Edits to a minibinder against a methyl-accepting chemotaxis protein

The target is a methyl-accepting chemotaxis protein from Nostocales.

Target sequence: MKRVQIEQENSEAKTGKLLQYLSENYQKAMTDATEFLKNTSNFLDISLEAVNKEINDLKTSGGATVESSHEAIQDGLVELRSLLTEIQG

Starting binder sequence: EERRRERRENRKQIKEGLKSMKSLRKFIKSLPEDDEQSRLWKRLYKKGLETFADVRVVLARSAVARGDEEAEEELEEAEEEYEEIVEELRRE

Here is the predicted structure of the unmutated complex.
Amino acid sequence: MKRVQIEQENSEAKTGKLLQYLSENYQKAMTDATEFLKNTSNFLDISLEAVNKEINDLKTSGGATVESSHEAIQDGLVELRSLLTEIQG
Amino acid sequence: EERRRERRENRKQIKEGLKSMKSLRKFIKSLPEDDEQSRLWKRLYKKGLETFADVRVVLARSAVARGDEEAEEELEEAEEEYEEIVEELRRE
């Protein structure tokens, strides 16, 4: 793994190579960050819709009982949305 | 019938989402520990993994109760993944 730490260098040409290396690593970090937020948001939306529909199906089936686990997971998904909103701003 | 297909598609997407989130573990671990924003991202990651794994289990249980195809196999896999994720998060 290449070092990013500041080192004493004798050549300004080596500085240019360091700057290129940092640029490449920042691009990868930004890609990973973007992917993380997008994936979390997508799966949150999918999960909320699926859980809400299951809760509604259970409530309307007449004999089925909404289990505490369904309501707990819905609450957990709402908390995740709050965290995501706080991160994005 | 369309609801059964929709339920199966949702379970598939959540399963794939869990794999995608797991692949970002190294990125999350690389975030600075003493930074407030980084702590929020790490919390989102940990809470997200646990919650999505739990969603997979809950939806699989509902599918078993409804008699959906392949639901019992999905439930077994979902429960195994949930235990694995919770154990990993506990050890950190």

All structures and binding effects described here are computed predictions, and none is a laboratory measurement.

1. The combined edits Q13→G, T51→I and R66→E in the binder leave predicted binding about as it is. On helix 1, G13 gives up the glutamine's contact with target I46. On helix 2, I51 keeps target L77 and adds G76, while E66 loses the salt bridge to target E54. These changes may offset one another or may each matter little. The starting design remains the current lead.

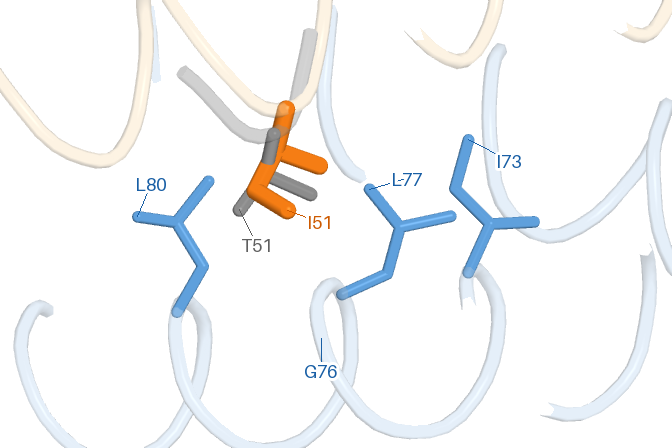
Binder T51→I beside target I73, G76, L77 and L80, with the old side chain in gray, the new one in orange and target residues in blue. The close-ups each come from a single predicted structure, whose polar contacts are dashed; the text follows the consensus of the predictions, so the two can differ.

2. With L24→N introduced on helix 1, the binder's predicted affinity rises. The leucine lies against target D32, E35 and F36, whereas the asparagine retains only F36. A smaller, polar amide plausibly suits this acidic edge of the site better than a hydrophobic side chain does. This variant becomes the current lead.

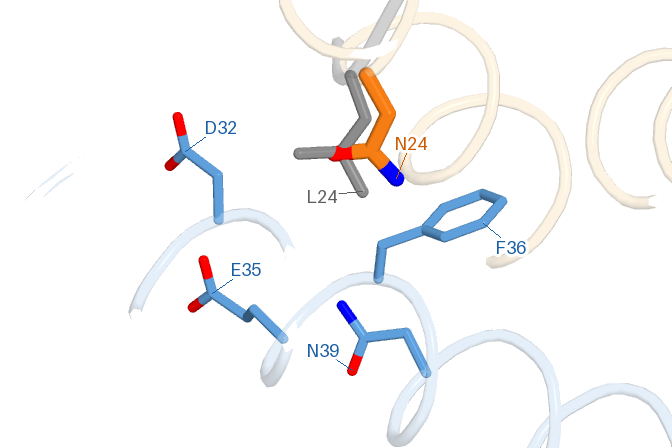
Binder L24→N with target D32, E35, F36 and N39.

3. For the variant carrying R3→K, E6→D and E16→L on helix 1, the computed result is parity with the current lead. Although the first two edits preserve charge, the shorter side chains lose their salt bridges to target D57 and K53, respectively. Binder residue 16 only grazes target F43 in either form. Those bridges appear dispensable in this combination, and the edits are not kept.

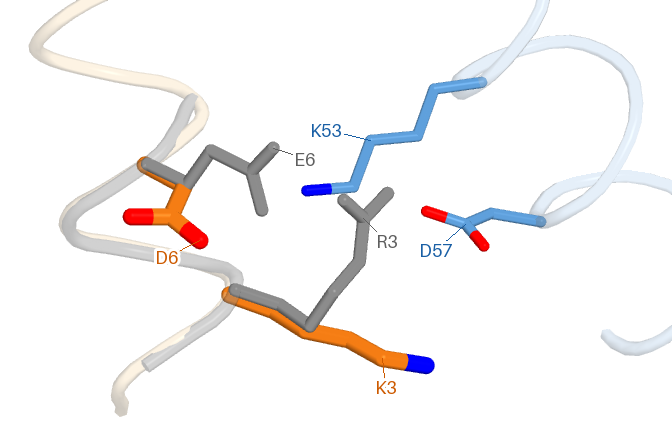
Binder R3→K and E6→D with target K53 and D57.

4. Given Q37→F on helix 2, modelled binding stays level. The glutamine makes only marginal contact with target I87, and the phenylalanine finds no stable partner, so the added hydrophobic surface seems to go unused. The current lead is unchanged.

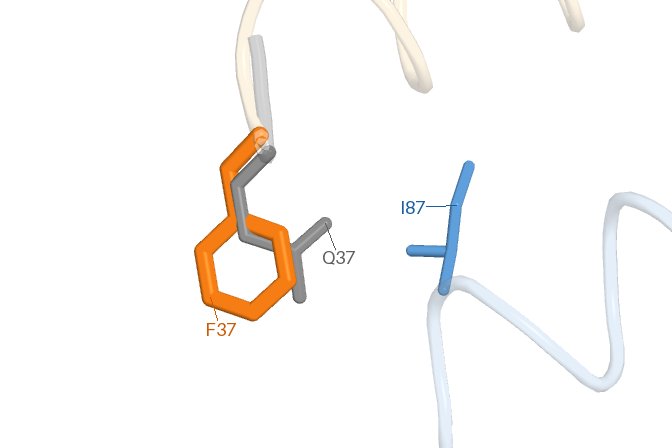
Binder Q37→F near target I87.

5. Were the binder to take on K47→R, the expected result would be little change in binding. The helix 2 lysine lies along target E79, L80 and L83 and forms a salt bridge with E79. Arginine keeps the bridge but loses the packing, while binder R43 also pairs with E79, perhaps in compensation. The binder retains K47.

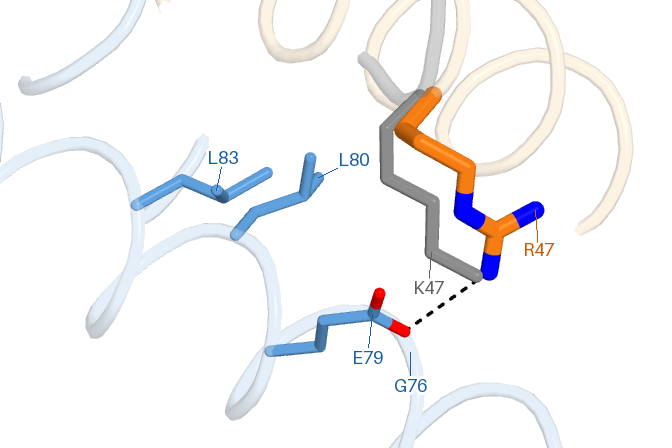
Binder K47→R with target G76, E79, L80 and L83.

6. In terms of predicted binding, V55→G on helix 2 is neither a gain nor a loss. Valine touches target V51, I73 and L77, while glycine hardly reaches I73. Elsewhere, helix 1 gains contact with target T40 and F43, although its hydrogen bond to target N39 and some helix 2 packing disappear. The valine thus seems inessential, but the edit is not carried forward.

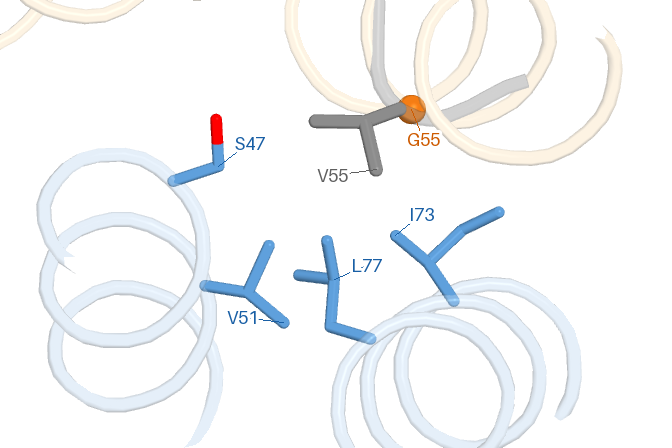
Binder V55→G with target S47, V51, I73 and L77.

7. The helix 2 edit V58→L leaves computed binding essentially unchanged. Leucine keeps the valine's contacts with target H70 and I73 but not S69, and binder S62 loses its hydrogen bond to H70. Other packing shifts in both directions, with binder I14, for example, reaching target I46. The larger side chain appears tolerated without benefit, and V58 stays.

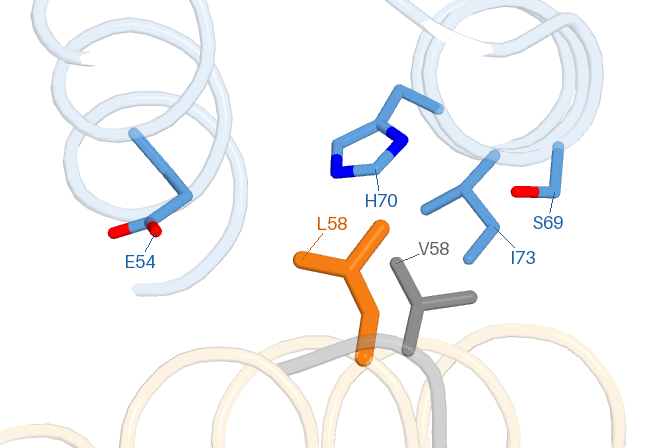
Binder V58→L with target E54, S69, H70 and I73.

8. With R43→W introduced on helix 2, predicted affinity holds steady. Tryptophan rests on target L83, which the arginine only brushes, while binder K47 loses its packing against target E79. The new hydrophobic contact seems to bring no net advantage, and the current lead stands.

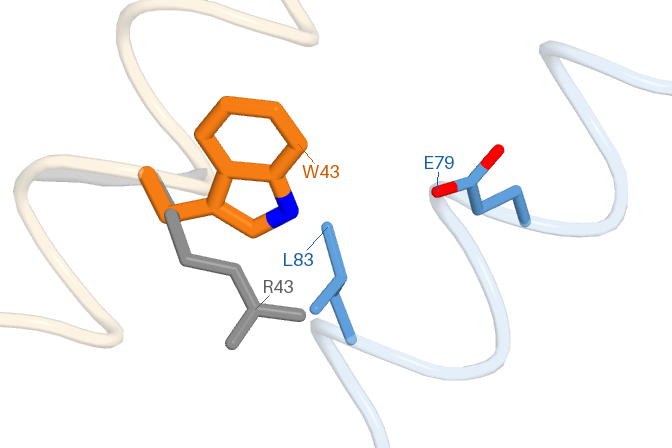
Binder R43→W with target E79 and L83.

9. For the variant combining G17→S, W41→M and V55→H, the predicted result is a gain in binding over the current lead. On helix 1, S17 settles against target F43, which glycine scarcely reaches. On helix 2, M41 preserves the tryptophan's contacts with target A33, F36, L37 and I87, while H55 keeps target I73 and exchanges V51 and L77 for the polar S47. Binder R3 also gains a salt bridge to target E54, and binder S20 loses its hydrogen bond to target N39. No single edit can be credited, and all three pass into the new current lead.

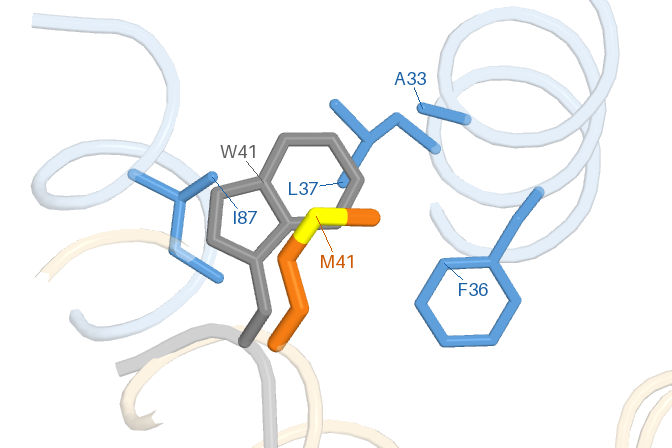
Binder W41→M with target A33, F36, L37 and I87.

10. Given F27→Y, I28→F and L44→Y, modelled binding drops sharply. On helix 1, Y27 loses target D32 and F36, while F28 adds target L37. On helix 2, Y44 leaves target F36, reaches L37, L80 and L84, and forms a hydrogen bond to the backbone of target S41. Binder M41 also loses F36. The enlarged side chains may disrupt the fit around that target ring, although their effects cannot be separated. None is kept.

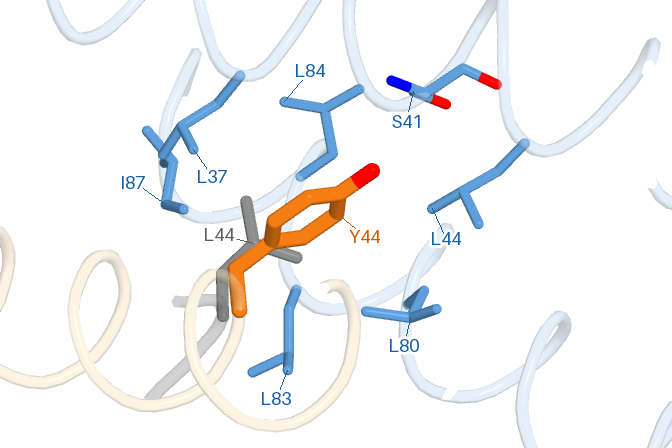
Binder L44→Y among target L37, S41, L44, L80, L83, L84 and I87.

11. Were the binder to take on I28→L, L44→E and T51→E, the expected result would be a large loss of binding. In the current lead, binder I28 touches target F36, binder L44 sits among target F36, T40, L83 and I87, and binder T51 meets target G76, L77 and L80. The variant cannot be placed reliably on the target, so its contacts are unknown. Burying carboxylates against this largely nonpolar surface is a likely cost, though no edit is isolated. The current lead is retained.

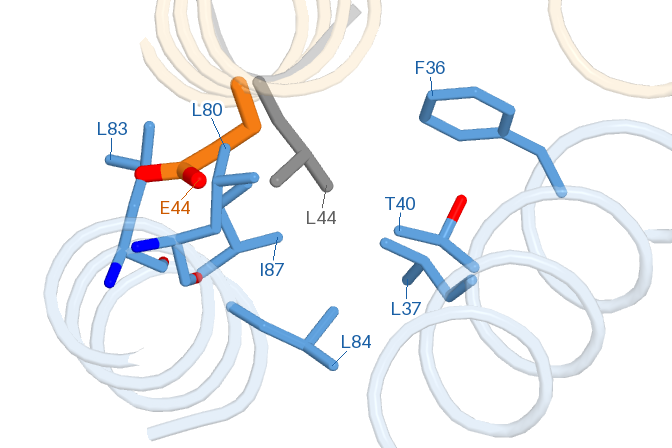
Binder L44→E, with the variant overlaid on the earlier design's pose, among target F36, L37, T40, L80, L83, L84 and I87.

12. In terms of predicted binding, N10→L on helix 1 is a step backward. Both asparagine and leucine lie against target A50, and the contacts do not explain the loss. The binder keeps N10.

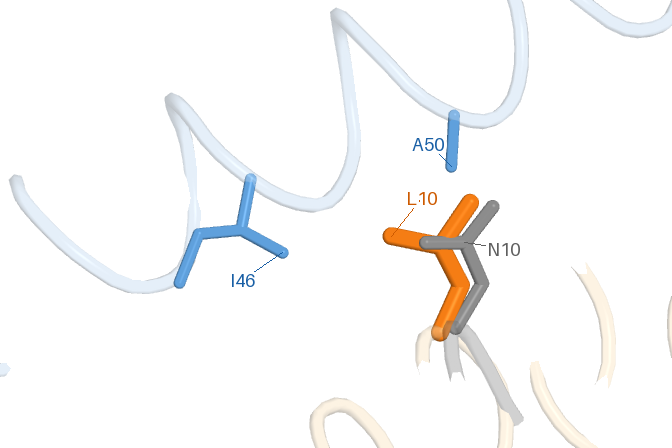
Binder N10→L with target I46 and A50.

13. The single edit L44→W in the binder weakens computed binding. Tryptophan retains target F36, T40, L83 and I87, adds target L44, L80 and L84, and forms a hydrogen bond to the L80 backbone. Binder M21, however, loses contact with target F36. As with the tyrosine in variant 10, a bulky ring may crowd a pocket that leucine already fits, so broader contact need not mean a better interface. The edit is dropped.

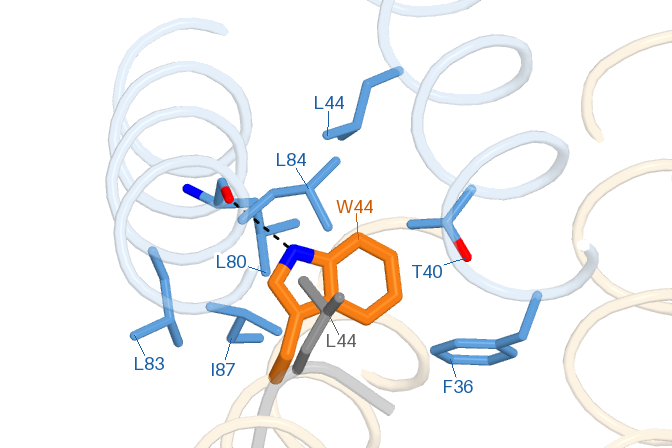
Binder L44→W among target F36, T40, L44, L80, L83, L84 and I87.

14. With N10→M introduced, predicted affinity holds steady. Methionine keeps target A50 and extends to E49, and binder H55 gains target V51. Comparison with variant 12 suggests that this position accepts a flexible, unbranched hydrophobic chain more readily than leucine. Neither improves on asparagine, which stays.

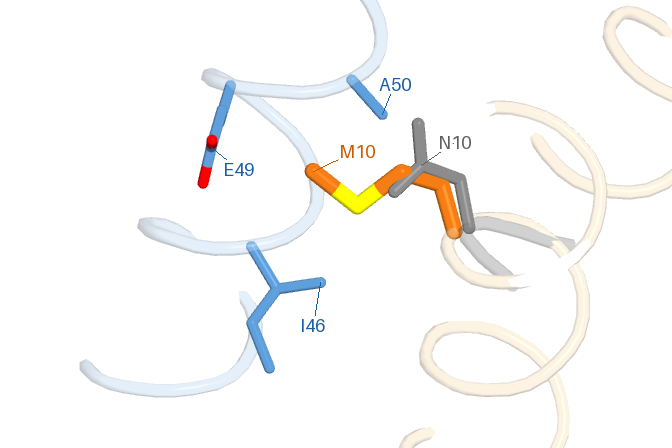
Binder N10→M with target I46, E49 and A50.

15. For the binder's R43→F variant, computed binding is on a par with the current lead. Here the arginine already rests on target L83, and phenylalanine does the same, while binder T51 loses target G76. Together with variant 8, this suggests that an aromatic ring offers nothing extra at this position. The edit is not adopted.

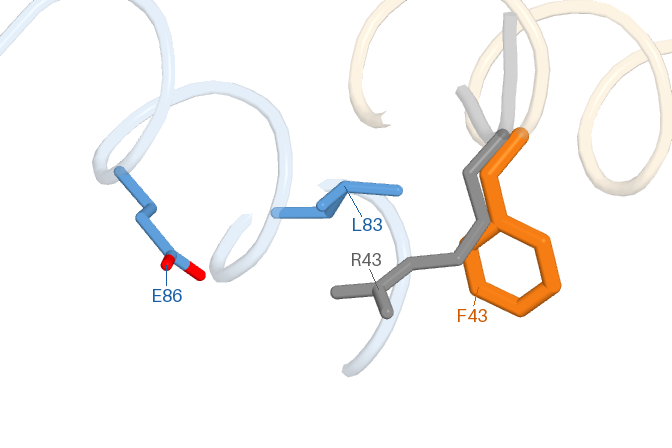
Binder R43→F with target L83 and E86.

16. Given R7→L, N24→A and H55→V, predicted binding drops. On helix 1, L7 loses the arginine's salt bridges to target E54 and D57, and A24 still touches target F36 but lacks the polar amide. The restored V55 keeps target S47 and I73 and regains L77. Lost charge pairing is a plausible cause, but either of the other edits may contribute. The current lead is unchanged.

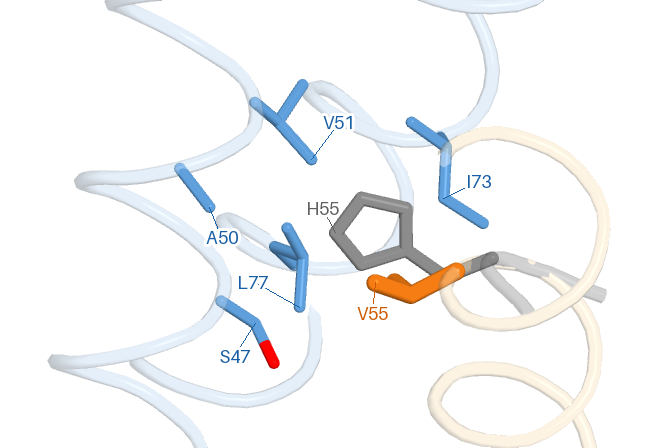
Binder H55→V with target S47, A50, V51, I73 and L77.

17. Were the binder to take on F52→A on helix 2, the expected result would be improved binding. Phenylalanine contacts target F43, L44 and L77, and alanine keeps only F43. Helix 1 meanwhile gives up some packing and engages target N39, through a backbone hydrogen bond from S20, a contact from M21 and a hydrogen bond from N24. Removing the ring may let the binder's helices settle more favorably on the target. This variant becomes the current lead.

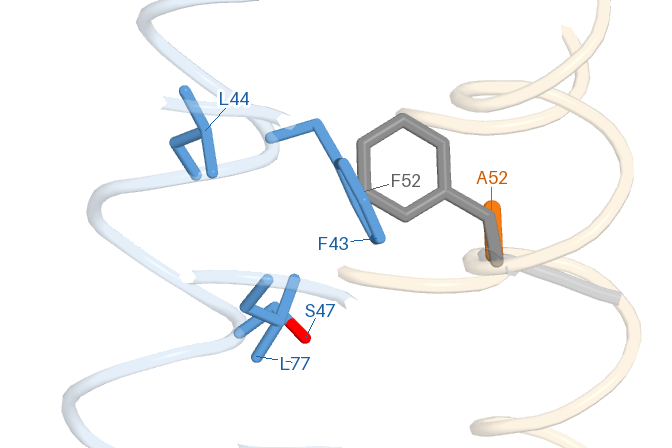
Binder F52→A with target F43, L44, S47 and L77.

18. In terms of predicted binding, N24→L is a large step backward from the current lead. Leucine still touches target F36 but cannot make the side-chain hydrogen bond to target N39. Binder S20 also loses its bond to N39, and binder R7 its salt bridges to target E54 and D57. New packing on target A29, A33 and L80 apparently fails to compensate. This reversal of variant 2 supports a preference for a polar amide here, and N24 is kept.

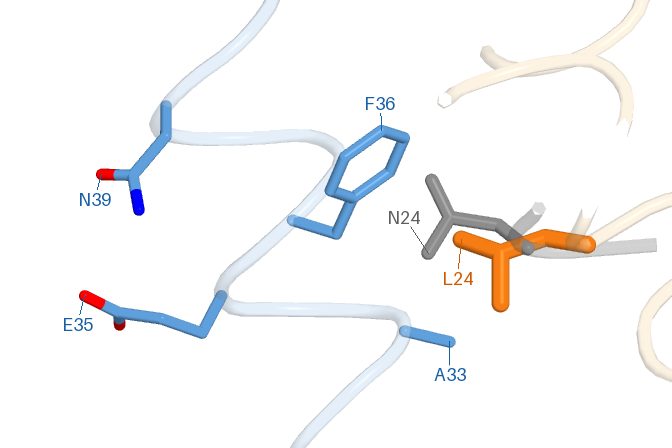
Binder N24→L with target A33, E35, F36 and N39.

The best design overall is variant 17, which carries G17→S, L24→N, W41→M, F52→A and V55→H. It is predicted to bind far better than the starting design, and its interface is modelled with confidence.

Final binder sequence: EERRRERRENRKQIKESLKSMKSNRKFIKSLPEDDEQSRLMKRLYKKGLETAADHRVVLARSAVARGDEEAEEELEEAEEEYEEIVEELRRE

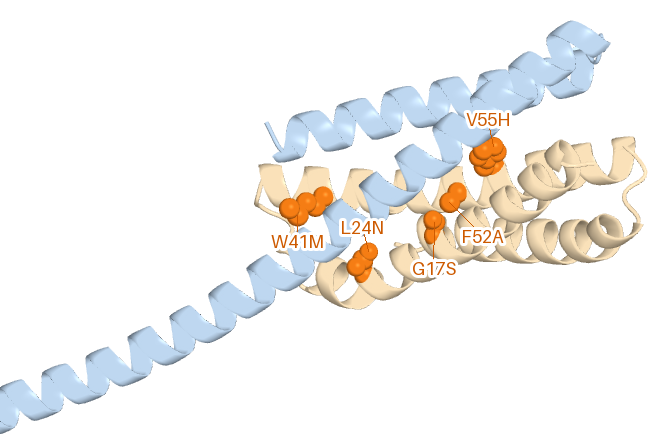
The final complex, with the target in pale blue, the binder in pale orange and side chains that differ from the start as orange spheres.

Against this target, the predictions favor a hydrophobic core of moderately sized side chains with polar residues beside it. Binder L44 fills the pocket formed by target F36, T40, L80, L83, L84 and I87, while binder F27, I28, M41 and Y45 surround F36. The two individually supported gains are alanine in place of phenylalanine at binder position 52, facing target F43, and asparagine in place of leucine at position 24, which in the final model forms a hydrogen bond to target N39. Binder S17, M41 and H55 are supported only as a group, with H55 forming a hydrogen bond to target S47. Farther along, binder R3, R7 and R66 supply positive charge to the acidic patch at target E54 and D57, although not every salt bridge appears necessary.

The predictions disfavor leucine at binder positions 10 and 24 and tryptophan at 44. They also disfavor the combinations that put larger aromatics at 27, 28 and 44, acids at 44 and 51, or nonpolar residues at 7, 24 and 55. Larger or more hydrophobic side chains at binder positions 37, 43 and 58 bring no predicted benefit, which suggests that fit and well-placed polar groups matter more here than added bulk.